Substitutions in a helical minibinder against SigX

An oily patch bordered by charge poses a problem for a binder, which has to cover the nonpolar side chains without stranding the charged ones away from water. The site studied here, on the RNA polymerase sigma factor SigX of Botrimarina mediterranea, mixes leucines and valines with many arginines. The starting binder was a lysine-rich protein of 67 residues and two helices.

Target sequence: MRTVAKPHQAMDKSEEYQEVVEQLVGMQLALHRYLLTILGDSDAASTVLQEANIVLLKKWADYTPGTNFVAWARSVAYMQALAYVRDRRRERLVFSEEVVRQLEQRAELNDDTSEDRLALRHCLAQLSKGSLELVQLRYRDGSTIDEMAGKMGKSSSSIKVALHRIRRGLLTCVQRQLADVRN

Starting binder: MKEIRKKFIKRFEKYNKKYLRKRKKYRKLKDKGDKSNKKEIQKVKLEIQLLQIEKQFLLIYFEAKFQ

Co-folded model of the target and the binder:
């Protein structure tokens, strides 16, 4: 029934916004690969992706539900990439339309699984049970640091230190996993 | 359930802004030159890398919650 609703009346903006955010979250890896193809630099691609995310979230009402979200999101990301290159000429990047087109075809055929996500999942599986519980409380359940401190009978400072240590260990583990794949 | 989704969405929004703030700080430090700010540049670069890991957490667990 939602697919046949006309948009003349005020739709539940919270629900529509939530759907846009969920689709955007699902595209983060695909958009990063797309931007990497255009920009040729992973840090630039990450920066432009976050800029594009903010624009997409601000302009969420411009998206017509049921239409091609991927094309809309890529269009905004592409415009942000052009602006990035124009504003930051000192960080010269070379990209080719032909290469972008070929990689887009590849990306559309593949799942949106990336080496980074696989590496992180591998590293998460190696965490101690206690460390994994902290990560799940924080990131799966959305608990605040204070809520975690209360649940675990620890200070908020202690929780922050533990989470920081876990994140550093995961970063090291992920970097090793990606180095193995690269060569 | 709906509250958990709203928490994830807020974190995604907050992450995007925090990442850009750190990249802006990184750029300003690099523009001033490396001699006087080398340790601060390394610290901010590490903070950016840790934020990228935090984003990957959010993506993995958001997919799991969506089930």
């Amino acid at each position: 029934m939602r697919t046949v609703a006309k948009p003349h009346q005020a739709m539940d903006k919270s629900e529509e916004y939530q759907e846009v955010v969920e689709q955007l979250v699902g595209m983060q890896l695909a958009l990063h690969r797309y931007l990497l193809t255009i920009l040729g630099d992973s840090d630039a691609a990450s920066t432009v992706l976050q800029e594009a995310n903010i624009v997409l979230l601000k302009k969420w009402a411009d998206y017509t539900p049921g239409t091609n979200f991927v094309a809309w999101a890529r269009s905004v990301a592409y415009m942000q990439a052009l602006a990035y290159v124009r504003d930051r000429r000192r960080e010269r990047l070379v990209f080719s339309e032909e290469v972008v087109r070929q990689l887009e075809q590849r990306a559309e055929l593949n799942d949106d699984t990336s080496e980074d996500r696989l590496a992180l999942r591998h590293c998460l599986a190696q965490l101690s049970k206690g460390s994994l519980e902290l990560v799940q409380l924080r990131y799966r359940d959305g608990s605040t640091i204070d809520e975690m401190a209360g649940k675990m009978g620890k200070s908020s400072s202690s929780i922050k230190v533990a989470l920081h240590r876990i994140r550093r260990g995961l970063l090291t583990c992920v970097q090793r996993q990606l180095a193995d794949v690269r060569n | 359930m709906k509250e958990i989704r709203k928490k994830f969405i807020k974190r995604f929004e907050k992450y995007n802004k925090k990442y850009l703030r750190k990249r802006k700080k990184y750029r300003k430090l690099k523009d001033k030159g490396d001699k006087s700010n080398k340790k601060e540049i390394q610290k901010v670069k590490l903070e950016i890398q840790l934020l990228q890991i935090e984003k990957q957490f959010l993506l993995i667990y958001f997919e799991a919650k969506f089930q």

All structures and binding outcomes below came from computation, and none was measured. Each mutant was built on the running best, initially the starting binder, and compared with it. Substitutions always refer to the binder.

Mutant 1. In K7F+F12Y+I60M, K7 had formed a salt bridge with target E147, F12 had rested on a patch including target L24, V25 and L57, and I60 had met target L120 and R121. The interaction was predicted to lose strength against the running best. The mutant could not be placed reliably on the target, so its contacts were unknown. Losing a charge pair or bringing a hydroxyl into a partly oily patch could have been responsible.

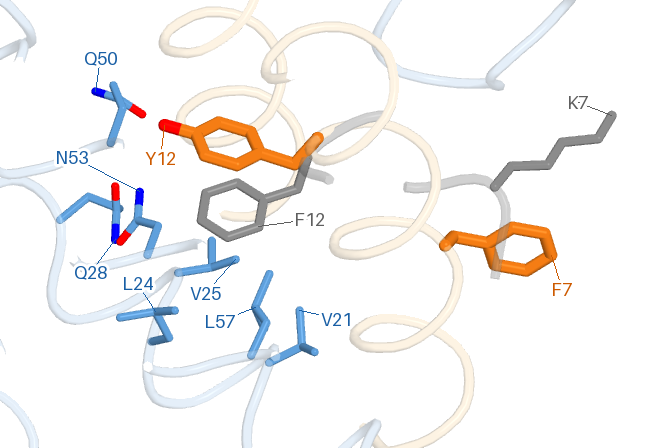
F12Y and K7F on the earlier pose near target L24, V25 and L57, with old side chains gray, new ones orange and target residues blue. Only one of the repeated predictions is pictured each time, with dashes for its possible hydrogen bonds; the text counts only contacts that most of the models share.

Mutant 2. K7I+F12N+F66L replaced the same lysine and phenylalanine, along with F66, which had no stable partner. The computed outcome for engagement of the target was a loss. No dependable binding geometry emerged. A small, polar asparagine would be a poor cover for the patch under F12, although it was not tested alone.

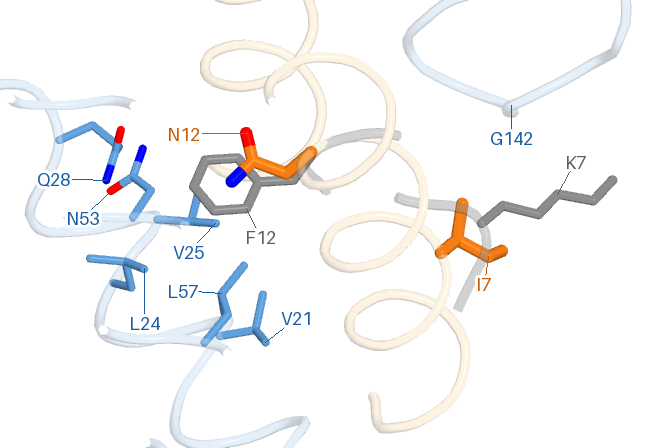
F12N and K7I on the earlier pose, near target V21, L24, V25 and L57.

Mutant 3. R11M+F12Y+N16A changed F12 and two hydrogen-bonding residues: R11 had bonded to the backbone of target R138 and S143, and N16 to target N53. The change decreased the binder's predicted affinity. Its position on the target was again uncertain. Neither methionine nor alanine can donate those side-chain hydrogen bonds, but their effect could not be separated from that of F12Y.

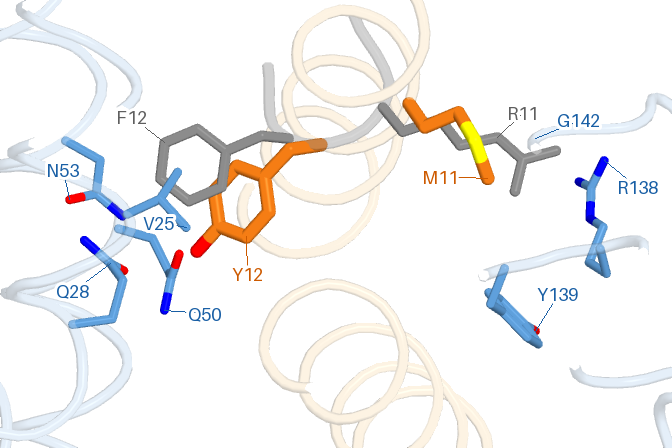
F12Y and R11M on the earlier pose, near target V25, N53 and R138.

Mutant 4. L20F enlarged a leucine that had lain against target Q50, E51 and I54. The modelled complex seemed more loosely bound. No trustworthy structure showed why, though a rigid ring may have fitted this particular arrangement less well than leucine.

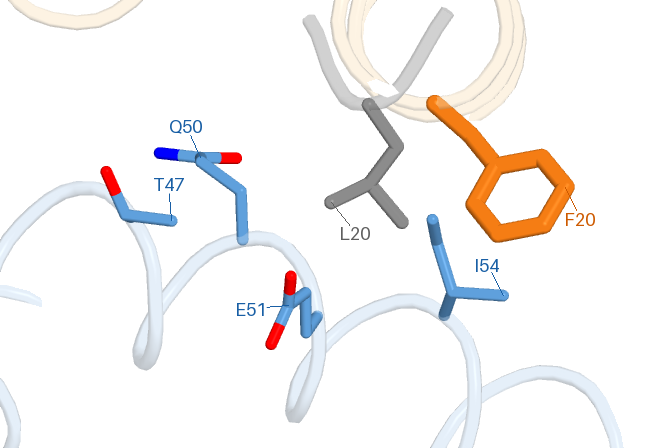
L20F beside target T47, Q50, E51 and I54.

Mutant 5. E54Q+F57D+K65E altered the second helix, where E54 had touched target Y139, F57 had sat among target L120, L124, V135, Y139 and L170, and K65 had paired with target D141. The predicted outcome was a loss of binding, and the mutant found no well-defined placement. Burying aspartate in a hydrophobic pocket is costly, and K65E could have turned an attraction into a repulsion.

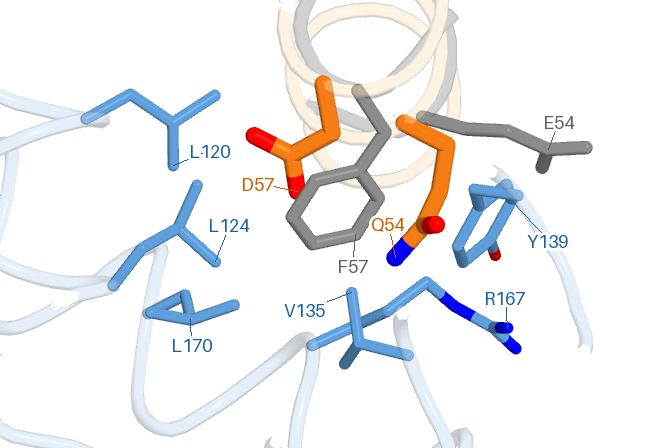
F57D and E54Q on the earlier pose, near target L120, L124, V135, Y139 and L170.

Mutant 6. E13S shortened a glutamate that had hydrogen-bonded to target Y17. The variant was expected to bind less strongly. Its pose was unresolved, leaving only the inference that serine was too short to keep the bond, or less favorable to the helix.

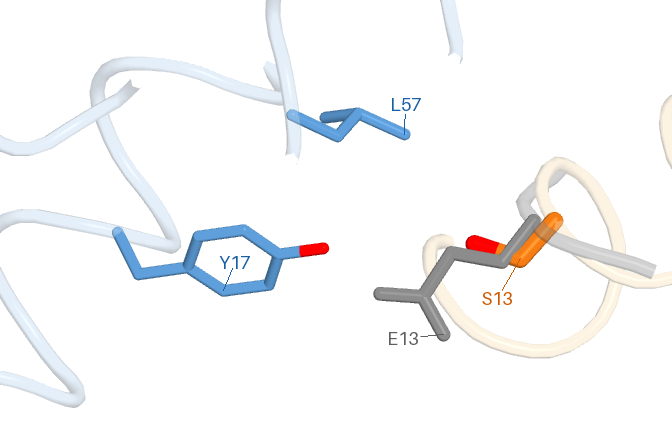
E13S on the earlier pose, near target Y17 and L57.

Mutant 7. R11Y+F62K replaced the arginine beside target R138 and a phenylalanine that had leaned on target E22 and V25. The modelled interaction lost strength against the running best. With no reliable structure, either the removal of the arginine's hydrogen bonds or a new charge beside valine remained a possible cause. The starting binder stayed the running best.

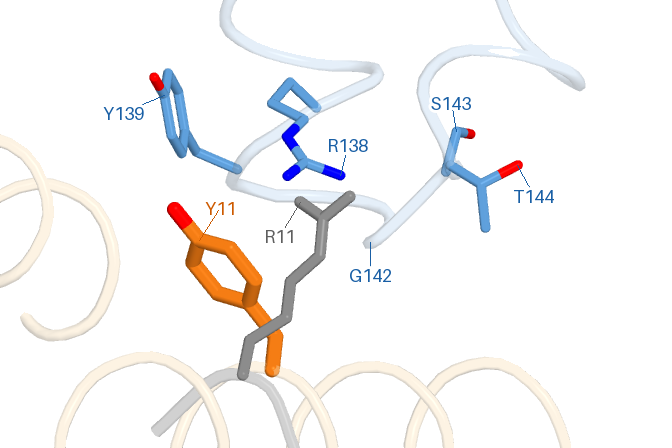
R11Y beside target R138, Y139, G142 and S143.

Mutant 8. L46K+F57L changed L46, which had only grazed target R168 and L171, and F57 in the hydrophobic pocket. The predicted outcome for engagement of the target was a large improvement, and this became the running best. Binder L57 kept target L120, L124, Y139 and L170 but not V135, while binder I53 gained target L170. K46 sat near the like charge of target R168, hardly an advantage. The smaller hydrophobe at 57 may therefore have let the helix seat better, although neither substitution was isolated.

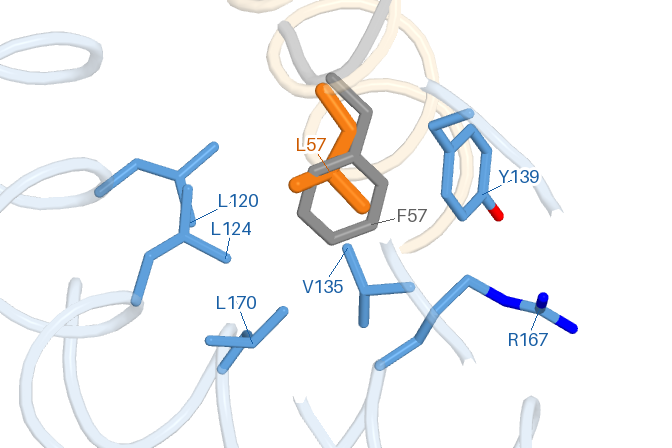
F57L among target L120, L124, V135, Y139 and L170.

Mutant 9. In R5A+R11L+L50V, R5 had bonded to target Q18 and E22, R11 to the backbone of target R138, G142 and S143, and L50 had covered target R167, R168 and L171. The change decreased computed affinity. A5 had no lasting contact, L11 touched only target G142, and V50 only target R167. Shorter side chains had given up both polar bonds and packing, and either could have mattered.

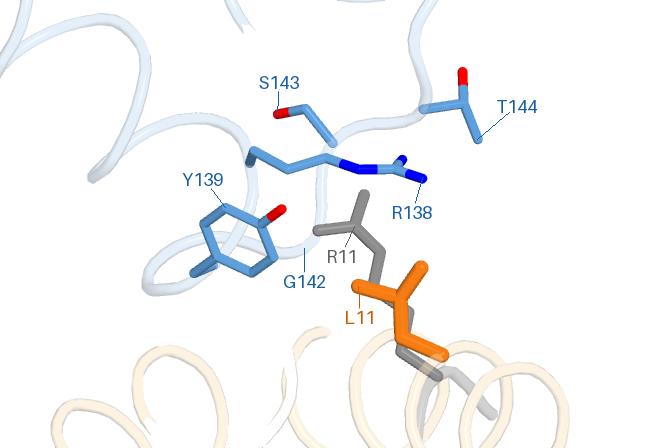
R11L beside target R138, G142 and S143.

Mutant 10. K6E+R11L+Y19H again removed the backbone bonds of R11, and changed K6, which had brushed target Q18, and Y19, which had rested on target S46 and Q50. The modelled complex seemed about as tightly bound, and the running best was retained. None of the new residues held a contact. The binder shifted, losing the salt bridges of its R5 and K7, while its I60 reached target L124 and its K65 bonded to the backbone of target R140. Gains on the second helix may have offset losses on the first.

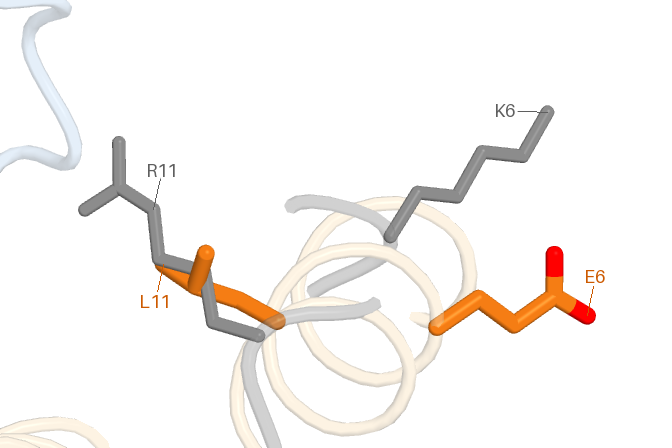
R11L and K6E, with the old binder laid onto the new pose and no target residue near enough to draw.

Mutant 11. K55M removed the charge from a lysine that had touched and hydrogen-bonded to target Q28. The predicted outcome was a gain in binding, making this the running best. M55 itself had no steady partner. The binder moved, bringing its L57 onto target V135 and giving up the salt bridges of its R5 and K7 and the packing of its F8 on target V25. The benefit was probably indirect, perhaps because releasing Q28 let the second helix settle into the pocket.

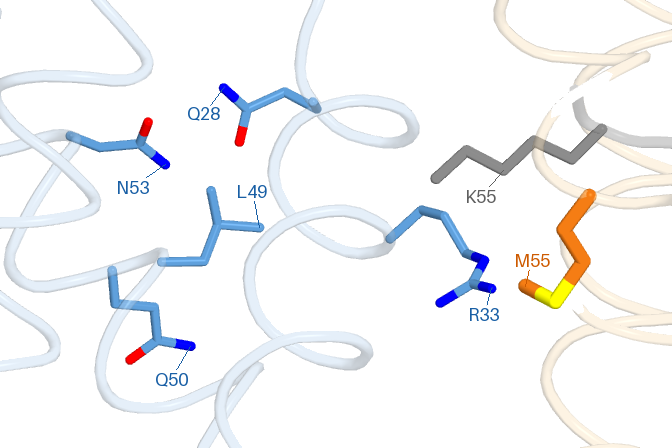
K55M near target Q28, R33, L49 and N53.

Mutant 12. R23E+L50R changed R23, by now without a steady partner, and L50, which had covered target R167, R168 and L171. The variant was predicted to bind less strongly. In a shifted pose, E23 formed a salt bridge with target R88 and binder R5 regained target E22, but R50 only skimmed target H164 and L171, and binder L57 lost target V135. The new charge pairs apparently did not repay the lost packing, and arginine seemed ill suited to an already positive surface.

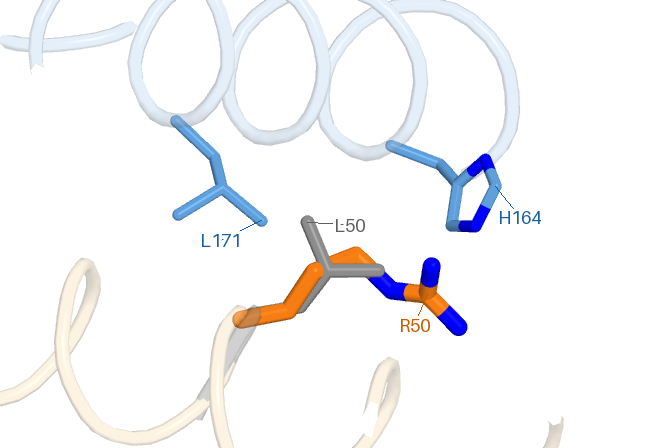
L50R near target H164 and L171, with the old binder laid onto the new pose.

Mutant 13. Y15H+Q52E replaced Y15, in faint contact with target R138 and Y139, and Q52, which had no regular contact. The computed interaction roughly kept the strength of the running best, and the pair was not adopted. Neither new residue engaged the target, consistent with peripheral positions. Binder L57 lost target V135 as the pose moved, so that contact alone did not appear decisive.

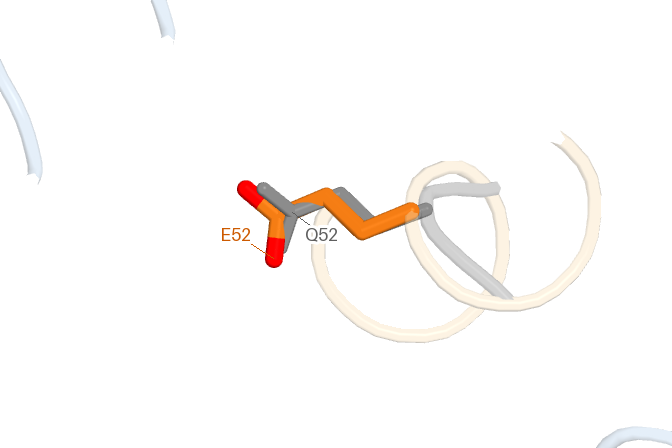
Q52E, with the old binder laid onto the new pose and no target residue within drawing range.

Mutant 14. E63L removed a glutamate that had formed a salt bridge with target R117. The predicted outcome for engagement of the target was a loss. L63 found no stable partner, the pose shifted, and binder L57 slipped off target V135. As the only substitution, it suggested that an acid here helped hold the helix against the positive rim of the pocket.

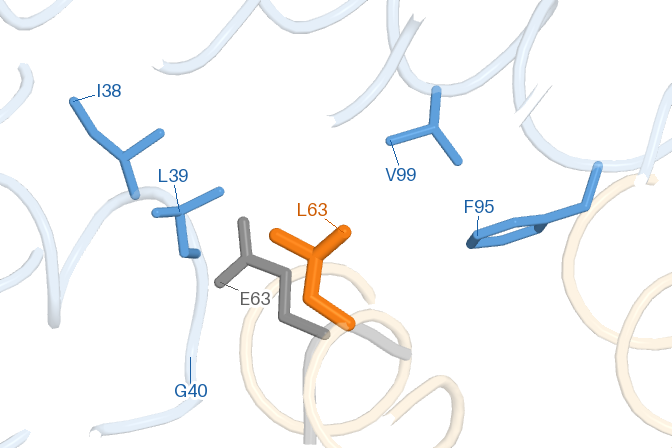
E63L near target L39, F95 and V99, with the old binder laid onto the new pose.

Mutant 15. In R11E+R27L+Y61N, R11 had bonded to the backbone of target R138, R27 had been free of contacts, and Y61 had spanned target V135, Q136, Y139 and R140. The change sharply decreased predicted affinity. The binder moved, E11 and L27 made no steady contacts, and N61 kept only target Y139 and R140. Binder L57 lost target V135, though binder Y15 gained a hydrogen bond to target R138. Since losing R11 had been tolerated in mutant 10, removal of the broad tyrosine ring was a plausible but unproven cause.

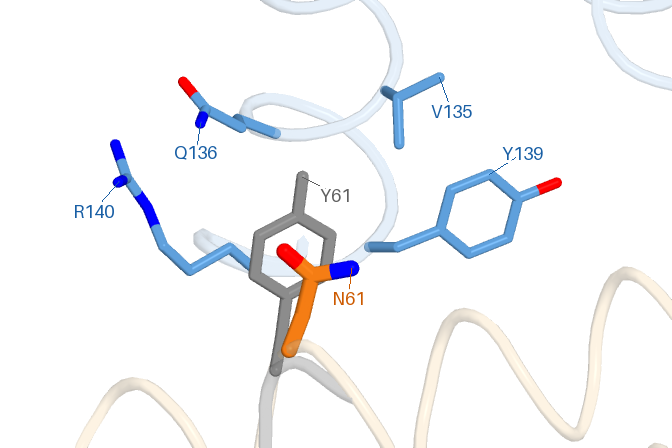
Y61N beside target V135, Q136, Y139 and R140, with the old binder laid onto the new pose.

Mutant 16. L20F was tried again, now in a design where L20 had no consistent contact. The modelled complex seemed just as tightly bound, and the running best stood. The pose differed, but F20 also lacked a partner. The contrast with mutant 4 suggested that the ring was costly only when this position lay in the interface.

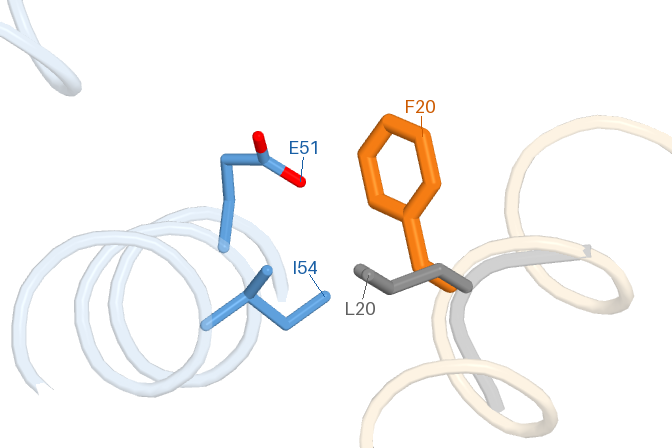
L20F near target E51 and I54, with the old binder laid onto the new pose.

Mutant 17. K35P+K46L+Q56N changed K35, which had no lasting contact, and K46 and Q56, which had lightly touched target L171 and L120, respectively. The computed outcome was a gain in binding, and all three were carried into the running best. In a shifted pose, the restored L46 lay against target R168 and N56 against target R117, while P35 made no contact. Leucine can pack along an arginine's hydrocarbon stem without charge repulsion, which may have helped, but no substitution could be credited alone.

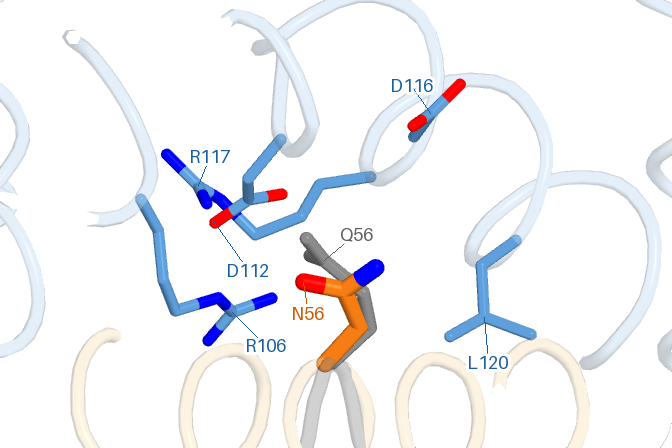
Q56N near target R106, D116, R117 and L120, with the old binder laid onto the new pose.

Mutant 18. R11M+L59V replaced R11, still bonded to the backbone of target R138, and L59, which had rested on target F95 and R117. The variant was expected to bind much less strongly. M11 touched target R138 without the hydrogen bond, V59 met target Q28 instead, and binder N56 lost target R117. The first helix moved back toward target Q18, V21 and E22. Valine, shorter and less helix-friendly than leucine, may have failed to support the previous arrangement, although R11M could also have contributed.

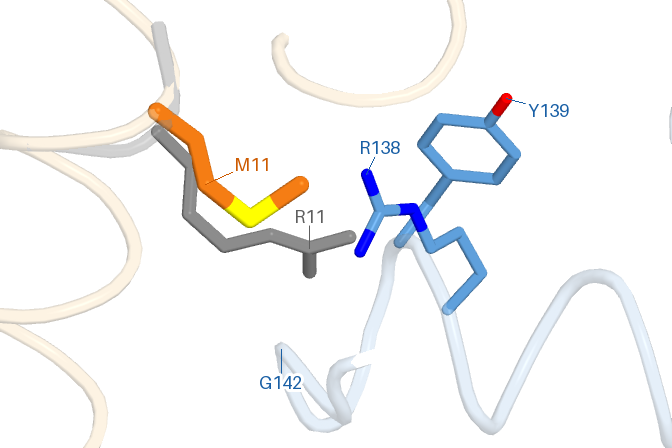
R11M beside target R138, Y139 and G142, with the old binder laid onto the new pose.

The best design overall was mutant 17, predicted to bind far better than the start. It carried K35P+K55M+Q56N+F57L, with position 46 back at leucine.

Final binder: MKEIRKKFIKRFEKYNKKYLRKRKKYRKLKDKGDPSNKKEIQKVKLEIQLLQIEMNLLLIYFEAKFQ

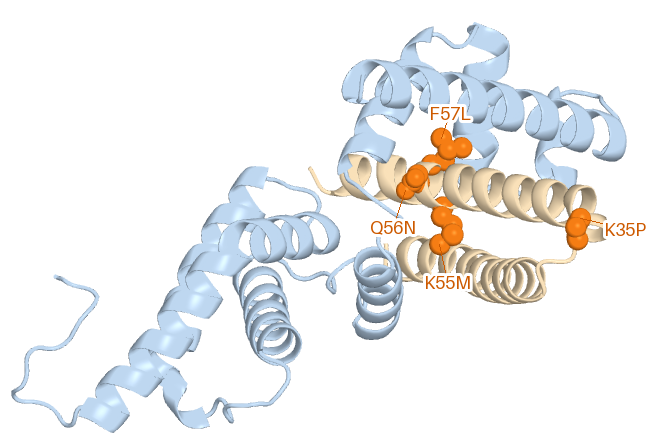
The final complex, with the target pale blue, the binder pale orange and side chains that differ from the start as orange spheres.

For this target, the predictions favored a second helix that presented hydrophobic side chains to the pocket and its surroundings. At the center, binder L57 met target L120, L124, V135, Y139 and L170, flanked by binder I53 and I60. The favored designs had leucine at 46 and 50 against target R168 and its neighborhood, a broad aromatic at 61 across target V135, Q136, Y139 and R140, and leucine at 59 beside target F95. Acids suited the arginine rim, with binder E63 pairing with target R117 and R121, and binder E54 with target R167. At 55, neutral methionine was preferred to lysine, and it finally lay against target R106.

The first helix changed partners as the pose moved, so its contacts were a less certain guide. In the final model, binder F12 covered target V99 and L103, binder Y19 and R23 engaged target D111, and binder R11 bonded to the backbone of target R138. The predictions argued directly against replacing the acid at 63 with leucine. More tentatively, because the substitutions came in combinations, they argued against charge at 57, arginine at 50, more polar residues at 12, and shorter side chains at 50, 59 and 61.